# An antibody Fv against Orientia purine nucleoside phosphoramidase

Our target was purine nucleoside phosphoramidase from Orientia: MSIVTKSLSYDRNNVFAKILRNELSANIVYKDNKILAFHDINPIASTHILVIPNGEYIDYCDFLSKASSDDICHYFSTINSMVKQFKLDQSGFKLVTHNGKGGGQEIPHFHTHIISNQKIESN

We began with this Fv, its heavy chain (HC) and light chain (LC) each numbered sequentially: VH: EVQLQQSGPELVKPGASVKMSCKASGYDFILFGIHWNKQSHGKSLEWIGYIYPGFGTTGYNHKFKGKATLTVDKSSSTAYMDVRTLTSEDSAVYYCGRNYLGAIDYWGQGTTLTVSS VL: DVLMTQTPLSLPVSLGDQASISCRSSQTLLLYNGNNLLEWYLQKPGQSPKLLIYKASNRASGVPDRFSGSGSGTDFTLKISRVEAEDLGVYYCFQILYRPLTFGGGTKLEIK

This is the structural model for those sequences.
Amino acid sequence: MSIVTKSLSYDRNNVFAKILRNELSANIVYKDNKILAFHDINPIASTHILVIPNGEYIDYCDFLSKASSDDICHYFSTINSMVKQFKLDQSGFKLVTHNGKGGGQEIPHFHTHIISNQKIESN
Amino acid sequence: EVQLQQSGPELVKPGASVKMSCKASGYDFILFGIHWNKQSHGKSLEWIGYIYPGFGTTGYNHKFKGKATLTVDKSSSTAYMDVRTLTSEDSAVYYCGRNYLGAIDYWGQGTTLTVSS
Amino acid sequence: DVLMTQTPLSLPVSLGDQASISCRSSQTLLLYNGNNLLEWYLQKPGQSPKLLIYKASNRASGVPDRFSGSGSGTDFTLKISRVEAEDLGVYYCFQILYRPLTFGGGTKLEIK
């Protein structure tokens, strides 16, 4: 049974919204008019990238309900391009989305984590 | 060892453009961003912008937008900065640096640009 | 733009002294995750800068433990417990939370 909650409006003061507006800095990997991707400042693996749509979507369900099919396809195709750029398709990776409070979502802007411990030395 | 080797000193006239280089070695070039910084004689550092070589993604300090252009050549592991419409205020040492998790952990030796009339 | 103010501008010391350098930002550098996005760099005479401290208190690889960073929010301090000749130069703080990224004006550590 889902909890009926008030329709949450998108909070434009969240950290990801501020990054999208260039108010806050991020270590940006990829940017286009629909997508922003950047390194997590506290990575849990040797590769830890956050991917967000530029549009104002609170969580996974909000994105899937409101985004166009083209935008949804572009979002995941772009993730594929990044995993190939980092050669993670060869070594393996995880895609993780934390959704809602019960899923551990801290920032109310839909995002996907790309996480991989590729043991190829860059240092 | 990680190294960033910058191109040599430049002496140029006002109104000209200059393109300086930063050749990276000792690490996988496409995995790290490159930041550029300016240091006028006797003054502090000023951040110009960054470029992420994998996709060529750039970001600029608004003060340098239109003035500096950042590019990369992935095949030669080289970052470039083109500074246009030079004036005496552009005379400075310019540094490239490798970005790791928000910090500039390796710096090039600097390129001295002198703009003289 | 975030203003980074360092004090003092010049800090004369004797070798072996403790040194303390202050950096104040015009905006909080504390990110939602508890990180303070403030760095310290040393530029020795005639050299490029080198990273000393990241995230306010973490020493970069190869940096001696006589260097320590502390502080949170808008007020940060770099301490050197026993100054050595190789520590002389200009120290810069650098904030990486707000765009554009901005450096402090520098603090020159020199022999008195």

Every structure and binding effect here was predicted by computation, not measured.

## HC CDR2 and the LC loops

The first design carried HC G54Y, at a glycine that only grazed the target's Gln85. Introducing this swap sharply lowered predicted affinity, so the starting Fv remained our reference, the best design so far. No reliable bound structure emerged; perhaps the loop lacked room for a ring, or needed glycine's flexibility.

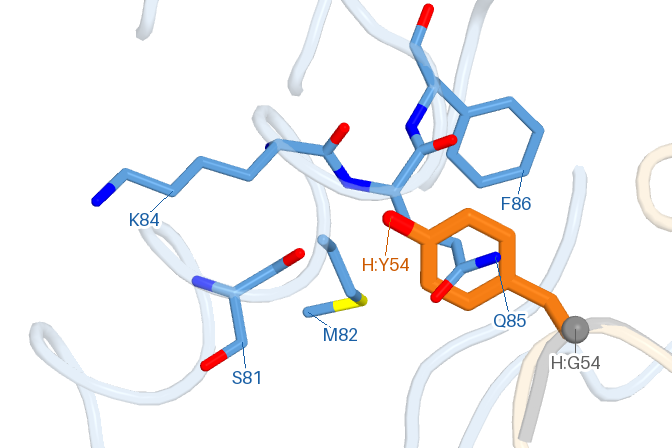
HC G54Y on the reference pose near target Met82, Gln85 and Phe86, with the old residue gray, the new orange and the target blue. In every panel, a dashed line is a polar contact in that particular model; the text follows the consensus of the predictions, so the two can differ.

Next came LC R99F. The arginine had rested against and hydrogen-bonded to target Asn22, pairing backbones with Glu23. With this swap, the Fv was expected to bind more tightly, and it became the reference. The phenylalanine lay against target Ser25 instead, while HC Tyr52 gained a hydrogen bond to target His39, and LC Ile96 one to target Ser25. These gains plausibly outweighed the lost bonds.

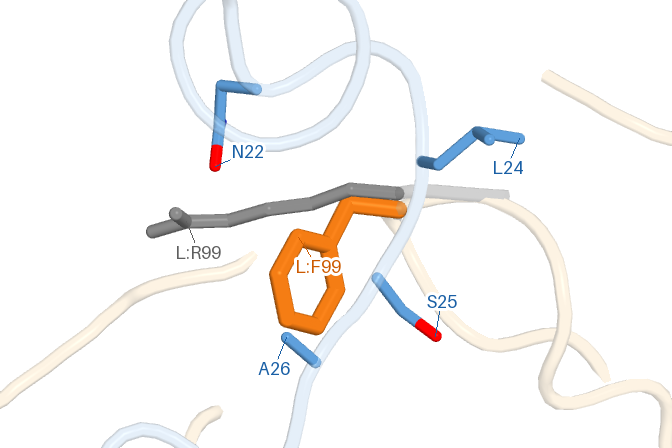
LC R99F beside target Asn22, Leu24 and Ser25.

LC L37W replaced a leucine that just brushed target Ile41. Applied to the reference, it strongly disfavored binding in the prediction and was dropped. The complex could not be modelled confidently, so crowding by the bulky indole was only a guess.

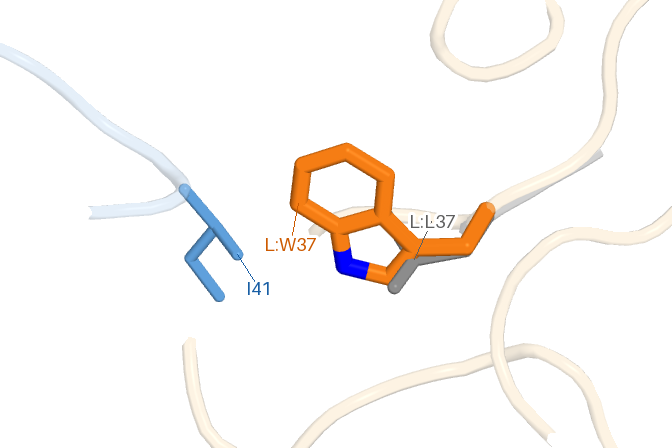
LC L37W beside target Ile41.

## The nonpolar contacts

Then we had a pair, HC Y50E and HC F55S. The tyrosine had leaned on target Ile28, and the phenylalanine on target Val29, Tyr30, Met82 and Gln85. Together, the swaps were predicted to impair binding severely and were discarded. No convincing pose remained, presumably because charged and small polar side chains covered this largely greasy surface poorly.

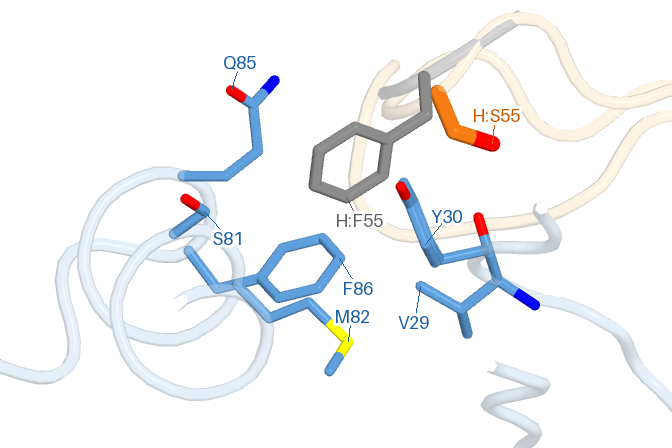
HC F55S on the reference pose near target Val29, Tyr30 and Met82.

HC F55Q changed that same ring, alongside HC L31D, whose leucine had touched target Phe86 and Ile120. As a result, computed affinity decreased steeply, and the reference stood. The Fv had no dependable placement. Burying polar groups means stripping away their water, a likely cost at either position.

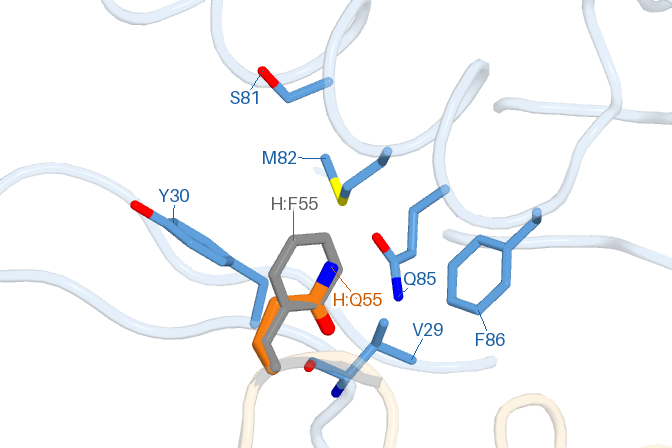
HC F55Q on the reference pose near target Val29, Tyr30 and Met82.

Another design combined HC L101G and LC Y98D, where the leucine had met target Pro43 and the tyrosine target Leu24. Given both, the Fv was expected to bind far worse, and neither was kept. No trustworthy complex was available to inspect, but giving up two hydrophobic contacts seemed a reasonable explanation.

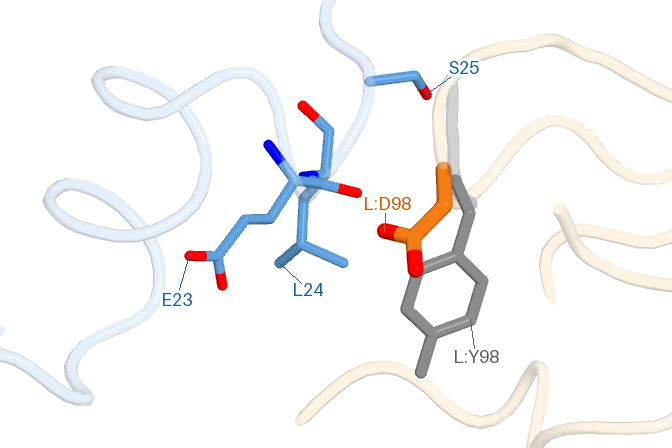
LC Y98D on the reference pose near target Glu23, Leu24 and Ser25.

LC Y32F removed just a hydroxyl from a ring lying against target Val15 and Ile107. Introducing it lowered predicted affinity, so the tyrosine stayed. Phenylalanine touched the same residues, leaving the loss unexplained by contacts.

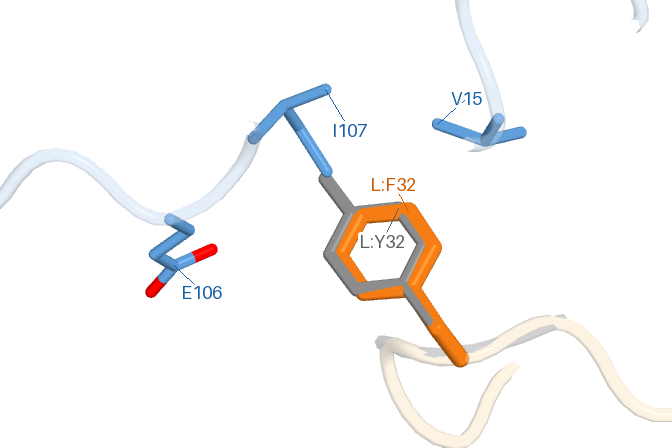
LC Y32F beside target Val15, Glu106 and Ile107.

## HC CDR1 and the CDR3 loops

HC L31I arrived with LC L101Q. The first leucine had contacted target Phe86 and Ile120; the second had scarcely reached target Ser25. With these swaps, the Fv was expected to bind more tightly, and both entered the reference. HC Ile31 retained only target Phe86, and LC Gln101 stayed peripheral. Nearby, however, the backbones of LC Tyr98 and LC Phe99 gained hydrogen bonds to target Ser25, the latter also bonding to target Glu23, while LC Ile96 lost its bond. The loop may have settled better, though we could not credit either swap alone.

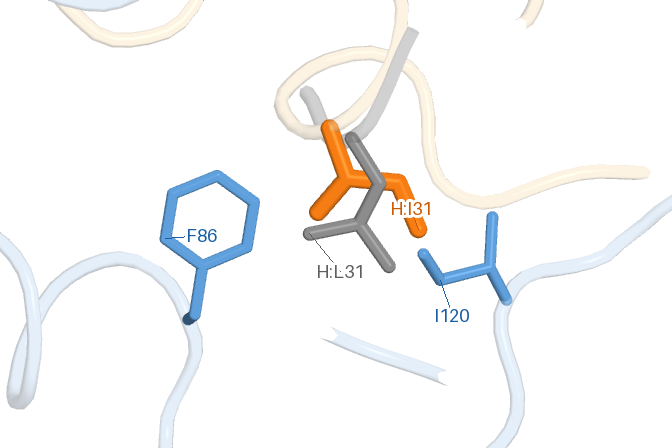
HC L31I beside target Phe86 and Ile120.

Next were HC I30T and HC D105R. The isoleucine had rested on target Gln85, whereas the aspartate had no consistent target partner. Applied to the reference, the pair favored binding in the model and was carried forward. HC Thr30 bonded through its backbone to target Gln85, which also gained a bond from HC Tyr52, and HC Arg105 lay against target Asn123. Target Glu121 acquired a salt bridge with HC Arg98 and a backbone hydrogen bond from HC Tyr100, although HC Gly54 and LC Phe99 each lost a bond. Reversing the charge may have helped recruit the target's acidic tail, but neither swap was tested separately.

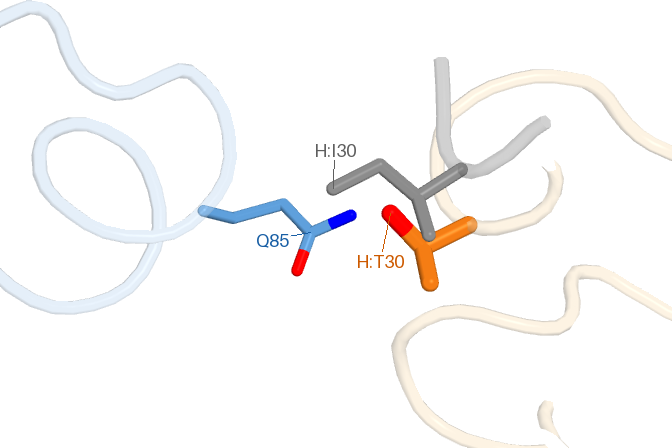
HC I30T beside target Gln85.

What about LC L97F? The leucine had touched target Leu24 and paired backbones with target Ser25. This swap made essentially no difference to predicted binding and was not adopted. Phenylalanine preserved both interactions, suggesting that either hydrophobic side chain could serve.

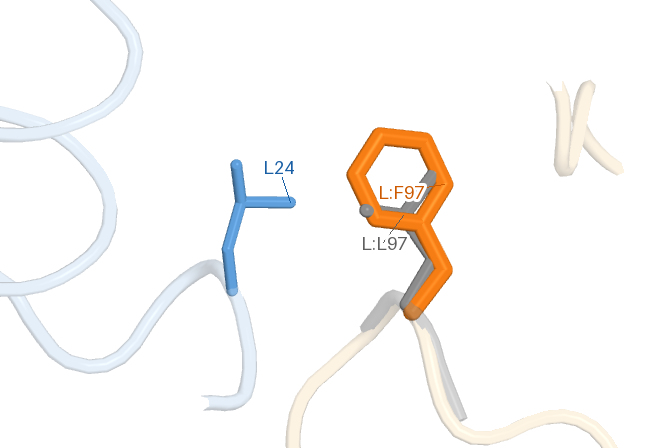
LC L97F beside target Leu24.

HC T30N and LC Y98R followed. The threonine's backbone had bonded to target Gln85; the tyrosine had covered target Leu24 and made a backbone bond to target Ser25. As a result of these swaps, modelled affinity decreased, and the reference held. Those contacts all survived, and LC Phe99 even regained a bond to target Ser25, so contacts offered no explanation. Possibly a charged side chain suited the target's leucine less well.

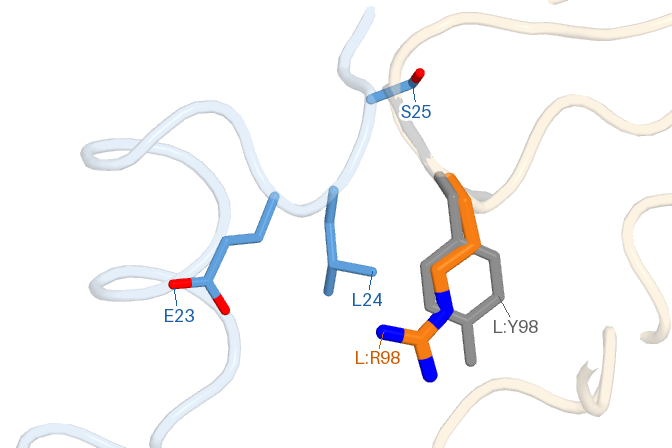
LC Y98R beside target Glu23, Leu24 and Ser25.

Then came HC I31V with LC F99Y. The isoleucine had met target Phe86, while the phenylalanine lay on target Asn22 and paired backbones with Glu23. Given this pair, the Fv was predicted to bind much worse, and both were dropped. Valine still reached target Phe86. The tyrosine contacted target Asn22, Leu24 and Ser25 and bonded to the backbone of Ala26 instead of Glu23, while neighboring hydrogen bonds shuffled. The hydroxyl may have displaced the loop, or the smaller valine may have fitted less snugly.

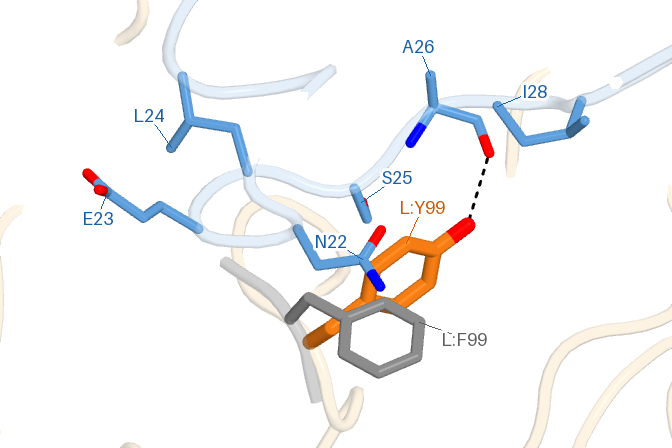
LC F99Y beside target Asn22, Glu23, Leu24, Ser25 and Ala26.

## Around the HC CDR2 rings

HC F55A was paired with LC N35H. The phenylalanine had spanned target Val29, Tyr30, Met82 and Gln85, and the asparagine had hydrogen-bonded to target Asn42. Introducing both greatly lowered predicted affinity, leaving the reference unchanged. Histidine kept that bond, but alanine reached only target Tyr30, and HC Thr57, HC Asn99 and HC Tyr100 lost hydrogen bonds. The missing ring was a plausible cause, though not an isolated one.

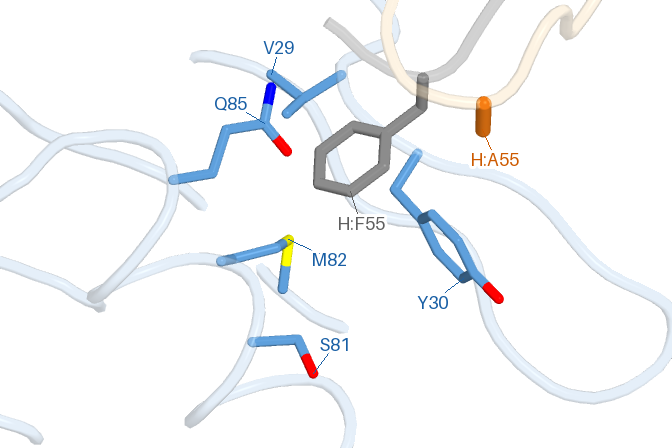
HC F55A beside target Val29, Tyr30, Met82 and Gln85.

Another design joined HC Y52F and LC Q101S. The tyrosine had touched target Val29 and Gln85, hydrogen-bonding to the latter; the glutamine had skimmed target Ser25. With both, the Fv was expected to bind about as tightly, and the reference stayed. Phenylalanine lost the bond but added target Phe86, serine remained marginal, and new hydrogen bonds elsewhere may have helped compensate.

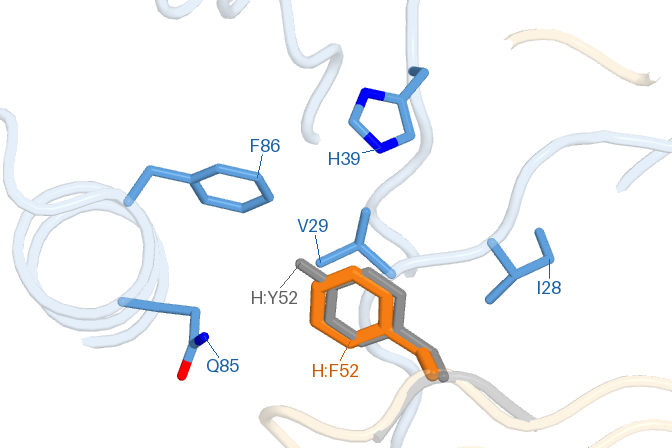
HC Y52F beside target Val29, Gln85 and Phe86.

HC I31K and HC F55V altered the isoleucine on target Phe86 and the ring across target Val29, Tyr30, Met82 and Gln85. Applied to the reference, they heavily disfavored modelled binding and were set aside. Lysine still touched target Phe86, but valine retained only target Tyr30, and HC Thr30, HC Tyr52 and HC Thr57 lost hydrogen bonds. Valine was perhaps too small despite being hydrophobic, and the new charge may also have hurt.

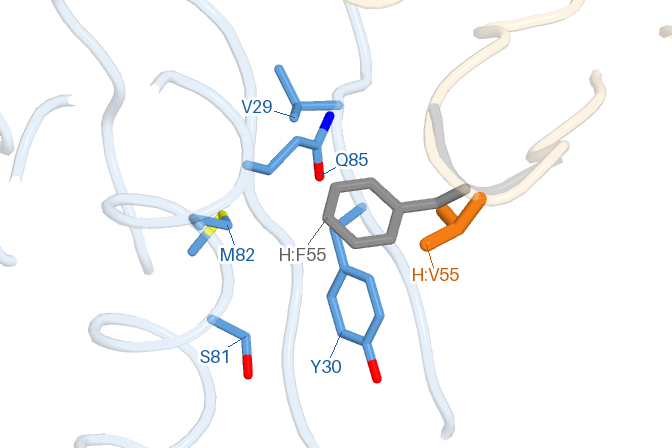
HC F55V beside target Val29, Tyr30, Met82 and Gln85.

## The whole interface

The best design, predicted to bind far better than the start, carried HC I30T, L31I and D105R with LC R99F and L101Q: VH: EVQLQQSGPELVKPGASVKMSCKASGYDFTIFGIHWNKQSHGKSLEWIGYIYPGFGTTGYNHKFKGKATLTVDKSSSTAYMDVRTLTSEDSAVYYCGRNYLGAIRYWGQGTTLTVSS VL: DVLMTQTPLSLPVSLGDQASISCRSSQTLLLYNGNNLLEWYLQKPGQSPKLLIYKASNRASGVPDRFSGSGSGTDFTLKISRVEAEDLGVYYCFQILYFPQTFGGGTKLEIK

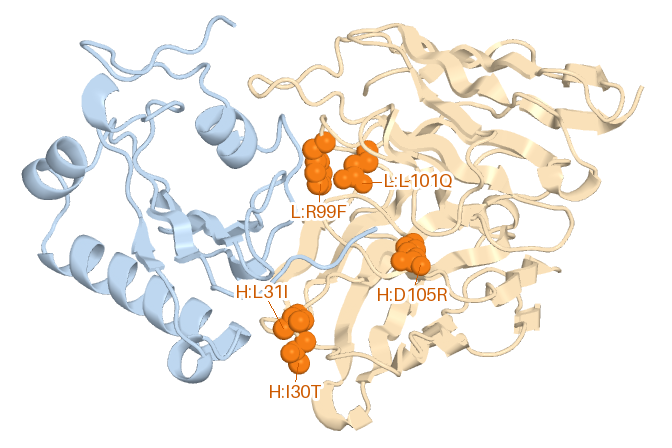
The final complex, with the target pale blue, the Fv pale orange and the changed side chains as orange spheres.

So what did the predictions favor for this target? They favored hydrophobic coverage: HC Phe55 across target Val29, Tyr30 and Met82, HC Ile31 on target Phe86, and LC Phe99 beside target Asn22. They preferred tyrosine to phenylalanine at LC 32, and paired swaps tentatively supported keeping HC Tyr50, HC Leu101 and LC Tyr98. Around that packing, the best model held backbone hydrogen bonds from LC CDR3 to target Glu23 and Ser25, and arginines at HC 98 and 105 facing the target's tail. LC 97 and HC 52 both tolerated phenylalanine.

The predictions argued against large rings at HC 54 or LC 37, and against small or charged replacements at the nonpolar contacts. Every design lacking HC Phe55 was predicted to bind far worse, although each also carried a second swap.